The target is a tail assembly protein from Alphaproteobacteria: MPSLTVCHPAPDGWSTPYVGIPFVDGGRDRAGCDCWGLVHLVYREVIGINLPTYGEISAHDVARVTERIREDSAGAPWLPVTGAPRPFDVLVMRGKPLHVGVMVDAAHVLHVEAATSAVIVPVSRAPQVRWRREGTFRHEALA

The starting design is a 79-residue minibinder: DDSYNYNREKAGERGFLLHIVVDLDGEEASSYLPARSYEDALEQVRFFRRLALDAAADFGLSPSSVRIRYTIERVPLKQ

Predicted complex (target, then binder):
């Protein structure tokens, strides 16, 4: 059975340069990101995957981006994760609107919210995440 | 270990480090976060209070189940 090669293996310490990126609604670069924009930026820069944009739904509506991830699970690029998270898994968090971040390792998420800049926090202990977890999703190219 | 290390380095670029501890019904969660000013840190505390109250409501718990403690430390700016 042929082995699928995931694009570009991530270098050690790939996540720390993203810490501090300011929140910019609709942003998708190092000058500023919203929550999906940070995930999009990481996927593009670190692993070479160009994720879809959800602009026609709402460039500013994180909930609609999150709904796309959930709605597209059948035949979509995202698979629900039932075991331990891996780097690049997308963490979905409840809120109004729903929120997303990208896993750094099994225990930490990189995310950005309007109240803060981009930060890395532990999923099990950080108040940003502890009580908000909705689910974790893996891109099919990384499965 | 690790929000402290990641976020303290960034706090040297912003001037302040917020340590916030949220207790919801006896379970504690905590974070270290960079802040640009004392007022920015307080705004972050208010944000986390809102998150905790929303979580309490989602779990059918009263607002009194939420307690917040925090410290705000001035961190010398990196050159």
């Amino acid at each position: 059975m042929p082995s699928l090669t995931v694009c570009h293996p991530a270098p050690d310490g790939w996540s720390t340069p993203y810490v501090g990126i300011p929140f910019v609604d609709g942003g998708r670069d190092r000058a500023g990101c919203d929550c999906w924009g940070l995930v999009h930026l990481v996927y593009r820069e670190v692993i070479g995957i160009n994720l879809p944009t959800y602009g026609e739904i709402s460039a500013h509506d994180v909930a609609r981006v999150t709904e796309r991830i959930r709605e597209d699970s059948a035949g979509a690029p995202w698979l629900p994760v039932t075991g331990a998270p891996r780097p690049f898994d997308v963490l979905v968090m409840r809120g109004k609107p729903l929120h997303v971040g990208v896993m750094v390792d099994a225990a930490h998420v990189l995310h950005v919210e309007a109240a803060t800049s981009a930060v890395i926090v532990p999923v099990s202990r950080a108040p940003q995440v502890r009580w908000r977890r909705e689910g974790t999703f893996r891109h099919e190219a990384l499965a | 270990d690790d929000s402290y290390n990641y976020n303290r380095e960034k706090a040297g670029e912003r001037g302040f480090l917020l340590h916030i501890v949220v207790d919801l019904d006896g379970e504690e969660a905590s974070s270290y976060l960079p802040a640009r000013s004392y007022e920015d840190a307080l705004e972050q505390v208010r944000f986390f209070r809102r998150l905790a109250l929303d979580a309490a409501a989602d779990f059918g718990l009263s607002p009194s189940s939420v307690r917040i403690r925090y410290t705000i430390e001035r961190v010398p700016l990196k050159q």

The binder's first helix lies along target Thr16, Val19, Gly20 and the strand from Val119 to Val121. Its first two strands and second helix cover target loops bearing nonpolar Pro127 and Trp131, bordered by Glu113, Gln128 and several arginines. All structures here are generated by a model, and effects on binding are predicted by scoring them, not measured.

Each variant is compared with the baseline, the best design so far. Residues spelled out in full belong to the binder, and three-letter names denote the target.

## Variant 1

Aspartate 1 changes to glutamate, lysine 10 to arginine, phenylalanine 47 to tryptophan and leucine 51 to alanine. The aspartate grazes Arg125, the lysine hydrogen-bonds to the Val19 backbone, the phenylalanine meets Glu113 and Ala115, and the leucine touches Arg132.

By the model, this variant is far less likely to bind. No reliable pose emerges to explain why.

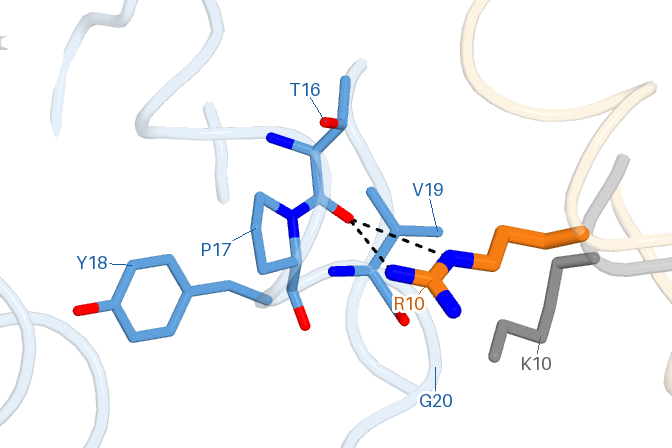
Lysine 10 to arginine, with the old side chain gray, the new one orange and target residues Thr16 to Gly20 blue. The close-ups each come from a single predicted structure, whose polar contacts are dashed; the text counts only contacts that most of the models share.

## Variant 2

The edits are asparagine 7 to aspartate, leucine 24 to phenylalanine, serine 30 to aspartate and phenylalanine 59 to tyrosine. Originally, positions 7 and 30 hydrogen-bond to the backbones of Ile120 and Arg125, while the others touch Trp131.

The result is inferior by the score, and its placement is uncertain. One possible cost is that aspartate lacks asparagine's hydrogen-bond donor.

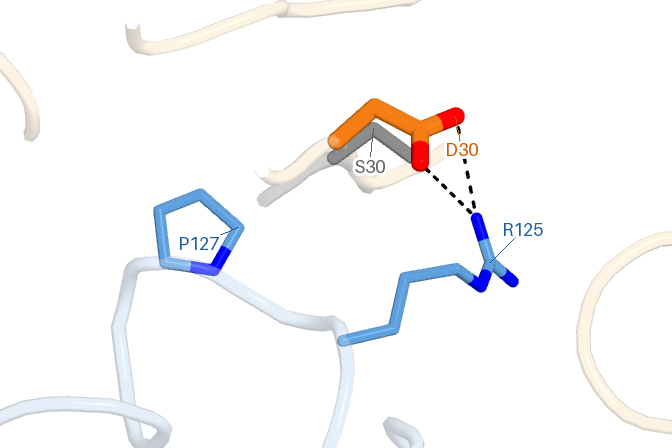
Serine 30 to aspartate, beside Arg125 and Pro127.

## Variant 3

Asparagine 7 and arginine 14, hydrogen-bonded to the Ile120 and Gly20 backbones, both change to glutamate. Leucine 33, on Val119, goes to arginine, and leucine 51, on Arg132, to glutamine.

Together these are predicted to be very harmful. The model cannot settle the complex, but carboxylates would plausibly make poor partners for backbone carbonyls.

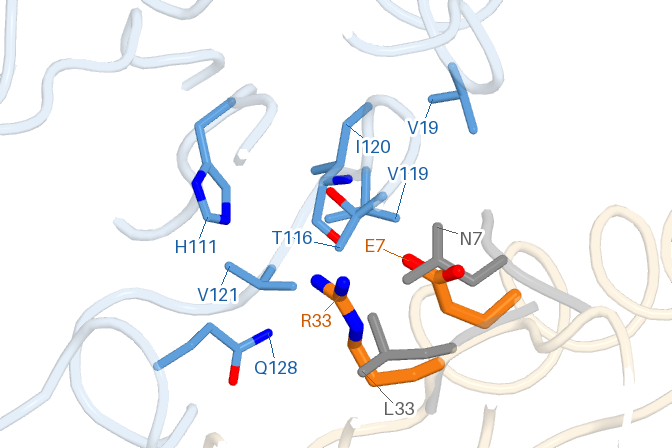
Leucine 33 to arginine and asparagine 7 to glutamate, near Val119 and Ile120.

## Variant 4

This variant takes serine 3 to phenylalanine, glutamate 27 to lysine, alanine 29 to leucine and proline 34 to tyrosine. The serine touches Val121, the glutamate forms a salt bridge with Arg130, the alanine nestles against Pro127 and Trp131, and the proline skims Ser117 and Val119.

The set is predicted to be harmless but no improvement, and is not kept. The binder shifts, with phenylalanine reaching Thr16, Val104, His108 and Ile120, and leucine reaching Arg125. Added packing may offset the loss of the salt bridge and of aspartate 2's hydrogen bond to His108.

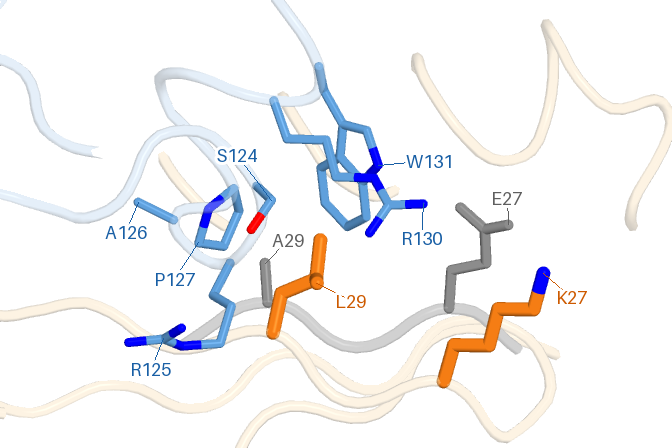
Alanine 29 to leucine and glutamate 27 to lysine, with Pro127, Arg130 and Trp131.

## Variant 5

Aspartate 2 to phenylalanine and serine 31 to aspartate replace hydrogen-bond partners of His108 and Gln128. Serine 3, on Val121, changes to threonine, and phenylalanine 48, on Pro127 and Gln128, to leucine.

By the score, little changes, so the baseline stands. Threonine takes over the His108 bond and leucine keeps the ring's partners, perhaps compensating for aspartate 31, which makes only glancing contact.

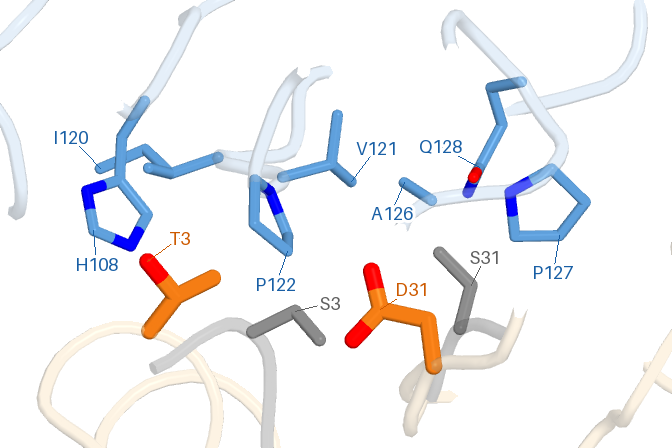
Serine 3 to threonine and serine 31 to aspartate, with His108, Pro122 and Gln128.

## Variant 6

Here asparagine 7 goes to glutamine, lysine 10 to phenylalanine, phenylalanine 48 to methionine and leucine 51 to alanine. Their original partners include Ile120, Val19, Pro127 and Arg132, respectively.

Binding is less likely, by the model, which finds no dependable arrangement. Phenylalanine cannot reproduce lysine's hydrogen bond, and alanine offers less surface than leucine; either could contribute.

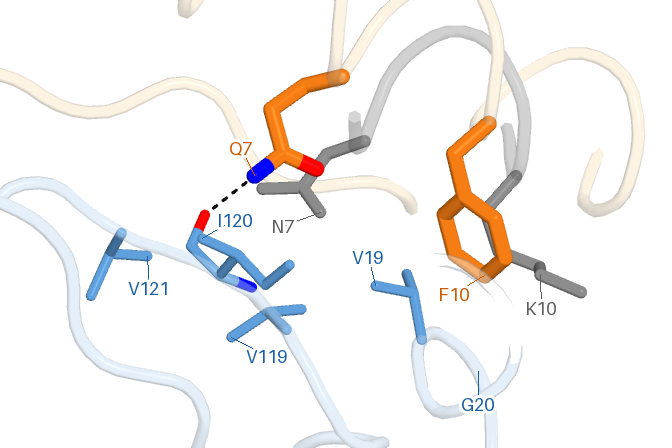
Lysine 10 to phenylalanine and asparagine 7 to glutamine, near Val19 and Ile120.

## Variant 7

The edits are tyrosine 6 to phenylalanine, alanine 29 to glutamate, serine 30 to tyrosine and phenylalanine 47 to leucine. In the baseline, these positions lie against Thr16 and Ile120, the Pro127 and Trp131 patch, Arg125, and Glu113 and Ala115.

The variant scores as far inferior. Its contacts are unresolved, though a charge in alanine's largely nonpolar niche may be costly.

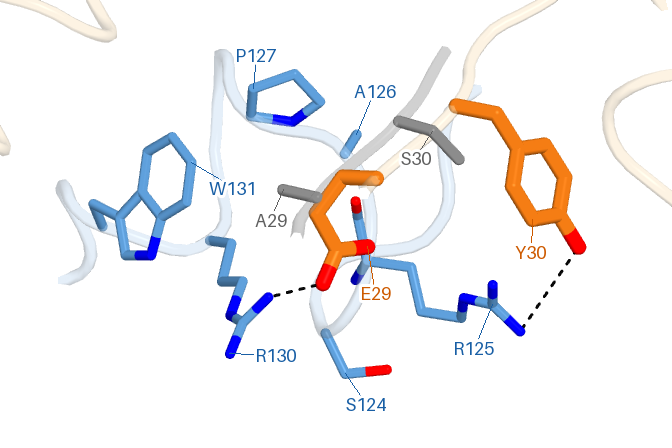
Alanine 29 to glutamate and serine 30 to tyrosine, beside Arg125, Pro127 and Trp131.

## Variant 8

Aspartate 2 changes to leucine, serine 30 to threonine, serine 31 to histidine and glutamine 44 to asparagine. The first three hydrogen-bond to His108, Arg125 and Gln128, and the glutamine touches Thr116.

The predicted harm is large, and no pose can be trusted. Bulkier residues might crowd the binder strand where it meets the target backbone.

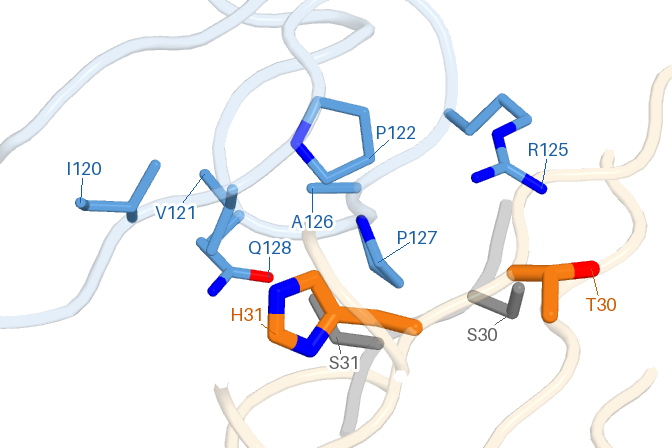
Serine 31 to histidine and serine 30 to threonine, near Arg125 and Gln128.

## Variant 9

This variant combines lysine 10 to leucine, valine 22 to isoleucine, proline 34 to glutamine and glutamine 44 to phenylalanine. The old residues respectively bond to Val19, contact Pro127 and Trp131, brush Ser117 and Val119, and rest on Thr116.

The model finds it much less likely to bind and cannot place it securely. Losing lysine's hydrogen bond is one candidate cause.

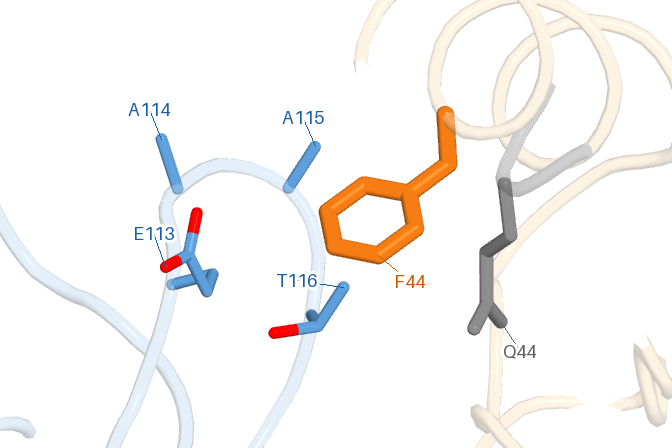
Glutamine 44 to phenylalanine, alongside Glu113 to Thr116.

## Variant 10

Leucine 33 goes to histidine, phenylalanine 47 to tyrosine, alanine 55 to valine and phenylalanine 59 to histidine. Beforehand, position 33 touches Val119, 47 meets Glu113 and Ala115, and 59 contacts Trp131, which 55 scarcely reaches.

The combination is predicted to be helpful and becomes the baseline. Tyrosine hydrogen-bonds to Glu113 and extends to Thr116 and Gln128, while valine settles against Trp131 and Arg132. Histidine 33 retains Val119, but histidine 59 only grazes Trp131. The added hydroxyl and fuller packing at 55 probably contribute, though neither is tested alone.

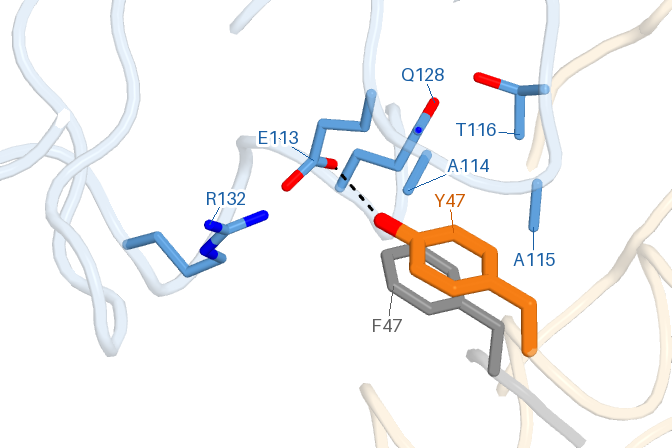
Phenylalanine 47 to tyrosine, with Glu113, Thr116 and Gln128.

## Variant 11

Asparagine 7, bonded to the Ile120 backbone, changes to valine. Leucine 51, now against Gln128 and Arg132, changes to asparagine.

By the score the pair is far inferior, with no credible pose. Valine cannot supply the side-chain hydrogen bond and asparagine offers little nonpolar surface, so both may matter.

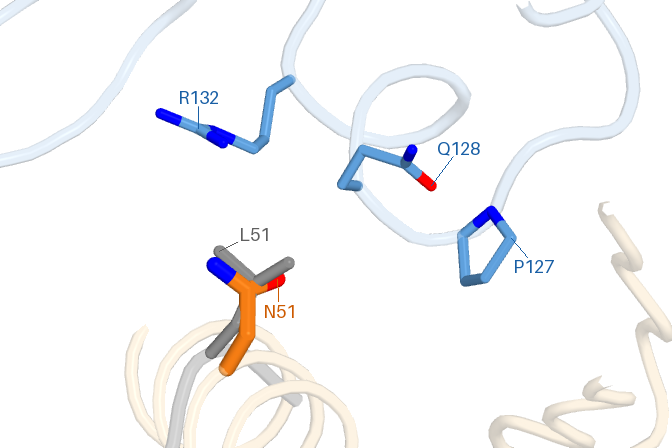
Leucine 51 to asparagine, near Pro127, Gln128 and Arg132.

## Variant 12

Asparagine 7 to glutamine accompanies arginine 14 to phenylalanine. The asparagine touches Val119 and bonds to the Ile120 backbone, while the arginine bonds to that of Gly20.

This variant is more likely to bind, by the model, and both edits carry forward. Glutamine preserves asparagine's contacts, and phenylalanine lies against Gly20 and Ser117. A ring may suit the backbone that glycine leaves exposed, although the two effects cannot be separated.

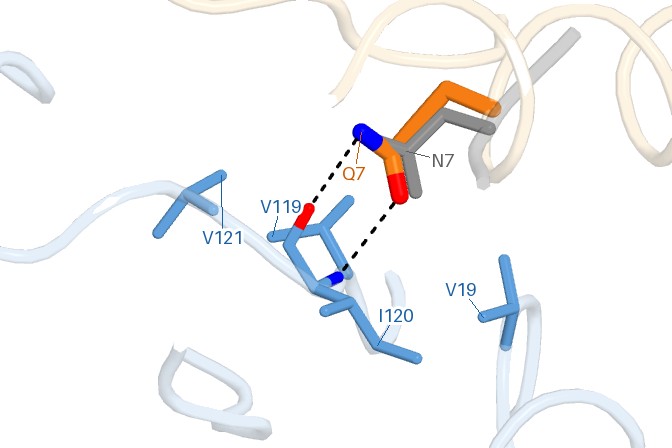
Asparagine 7 to glutamine, beside Val119 and Ile120.

## Variant 13

Serine 3, now touching Pro122, and leucine 24, against Trp131, each change to alanine.

The edits are predicted to be strongly harmful. Alanine 3 meets His108 and alanine 24 still reaches Trp131, so the contacts hardly explain so large a drop. The shorter residue at 24 may cover less of the indole ring.

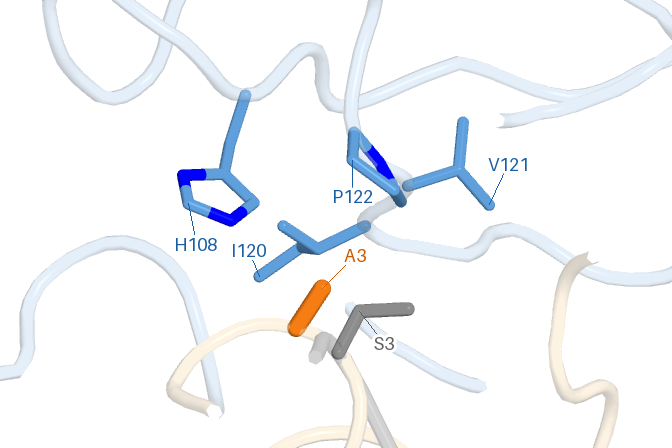
Serine 3 to alanine, with His108 and Pro122.

## Variant 14

The edits are glutamate 27 to arginine, serine 30 to threonine, serine 31 to alanine and glutamine 44 to phenylalanine. The glutamate pairs with Arg130 and bonds to Trp131, the serines bond to Arg125 and Gln128, and the glutamine contacts Thr116.

Modelled binding becomes far less likely, and the geometry is uncertain. Repulsion from Arg130 is possible, but variant 4 tolerates lysine at 27, so charge reversal seems an incomplete explanation.

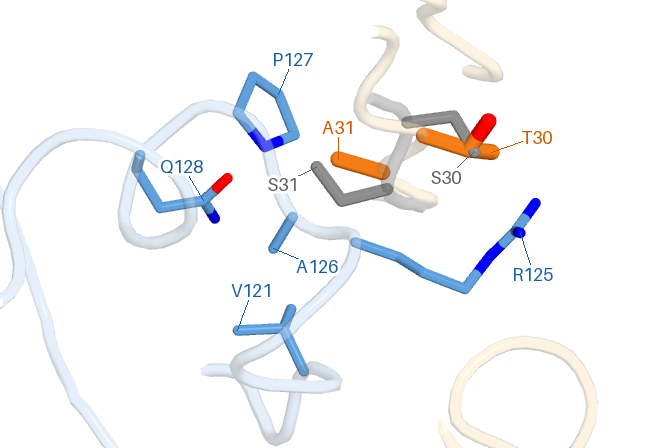
Serine 31 to alanine and serine 30 to threonine, overlaid on the baseline pose near Arg125 and Gln128.

## Variant 15

Serine 3 changes to alanine, proline 34 to asparagine, alanine 52 to glycine and threonine 71 to arginine. The serine touches Pro122, the proline skims Ser117 and Val119, and the others have no lasting target contact.

Superior by the score, this becomes the baseline. Alanine 3 keeps Pro122 and the other new residues make little or no contact, leaving the gain without a direct explanation. A small readjustment may be responsible: aspartate 1 gains a salt bridge with Arg125 and leucine 51 reaches Pro127, although serine 31 loses its Gln128 bond. The tolerance of alanine 3 here points to position 24 as the problem in variant 13.

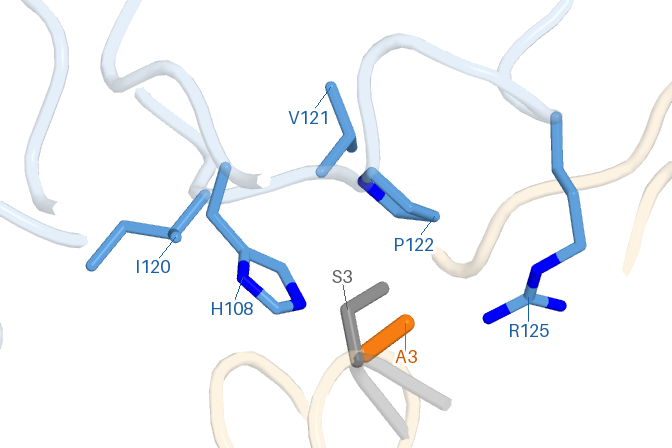
Serine 3 to alanine, near His108, Pro122 and Arg125.

## Variant 16

Lysine 10 and phenylalanine 14 both go to arginine, histidine 33 to proline and phenylalanine 48 to tyrosine. Their baseline partners include Val19, Gly20, Val119 and Pro127, respectively.

The variant is markedly inferior by the score and has no well-defined pose. Proline may disrupt the binder's strand, though its effect is not isolated.

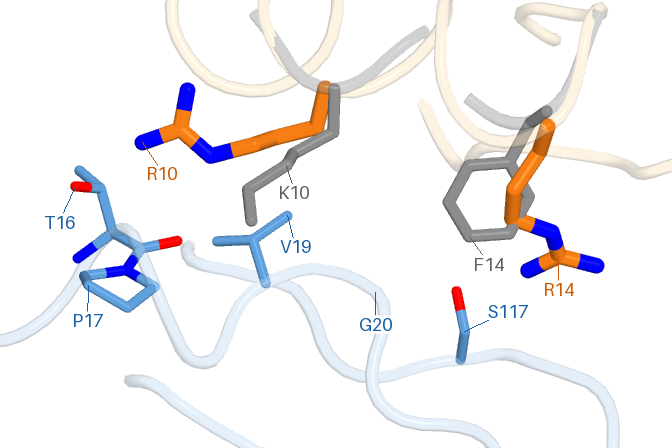
Lysine 10 and phenylalanine 14 to arginine, overlaid on the baseline pose near Val19, Gly20 and Ser117.

## The resulting design

The best design is variant 15, which also carries the edits of variants 10 and 12 and is far superior to the start by the score: DDAYNYQREKAGEFGFLLHIVVDLDGEEASSYHNARSYEDALEQVRYFRRLGLDVAADHGLSPSSVRIRYRIERVPLKQ

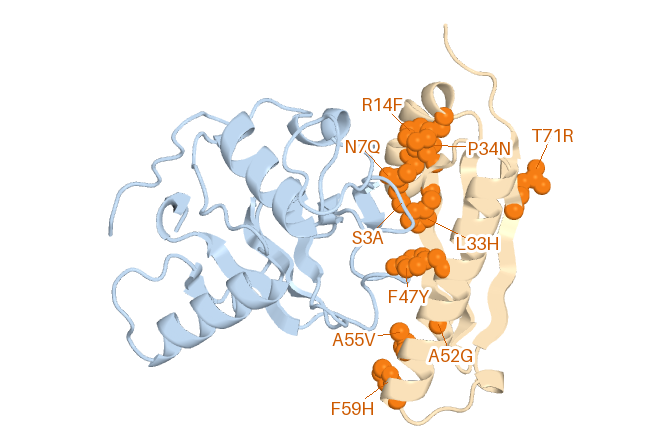
The final complex, with the target pale blue, the binder pale orange and side chains that differ from the start as orange spheres.

The predictions favor nonpolar cover over target Pro127 and Trp131, supplied by binder valine 22, leucine 24, alanine 29, phenylalanine 48, leucine 51 and valine 55. Around this patch they favor matched polar groups: tyrosine 47 bonding to Glu113 and Gln128, aspartate 1 and glutamate 27 facing Arg125 and Arg130, and serine 30 pairing backbone to backbone with Arg125. Along the first helix, the preferred combination is an amide at 7 for the Ile120 backbone, lysine 10 against Val19 and an aromatic ring at 14 over Gly20 and Ser117.

Positions 3 and 34 appear to accept varied side chains. The predictions argue against shortening leucine 24, making position 51 small or polar, removing the amide at 7, or replacing lysine 10, serine 30 or glutamine 44. Every variant with such an edit scores below its baseline, although always in the company of other edits, so each caution remains an inference.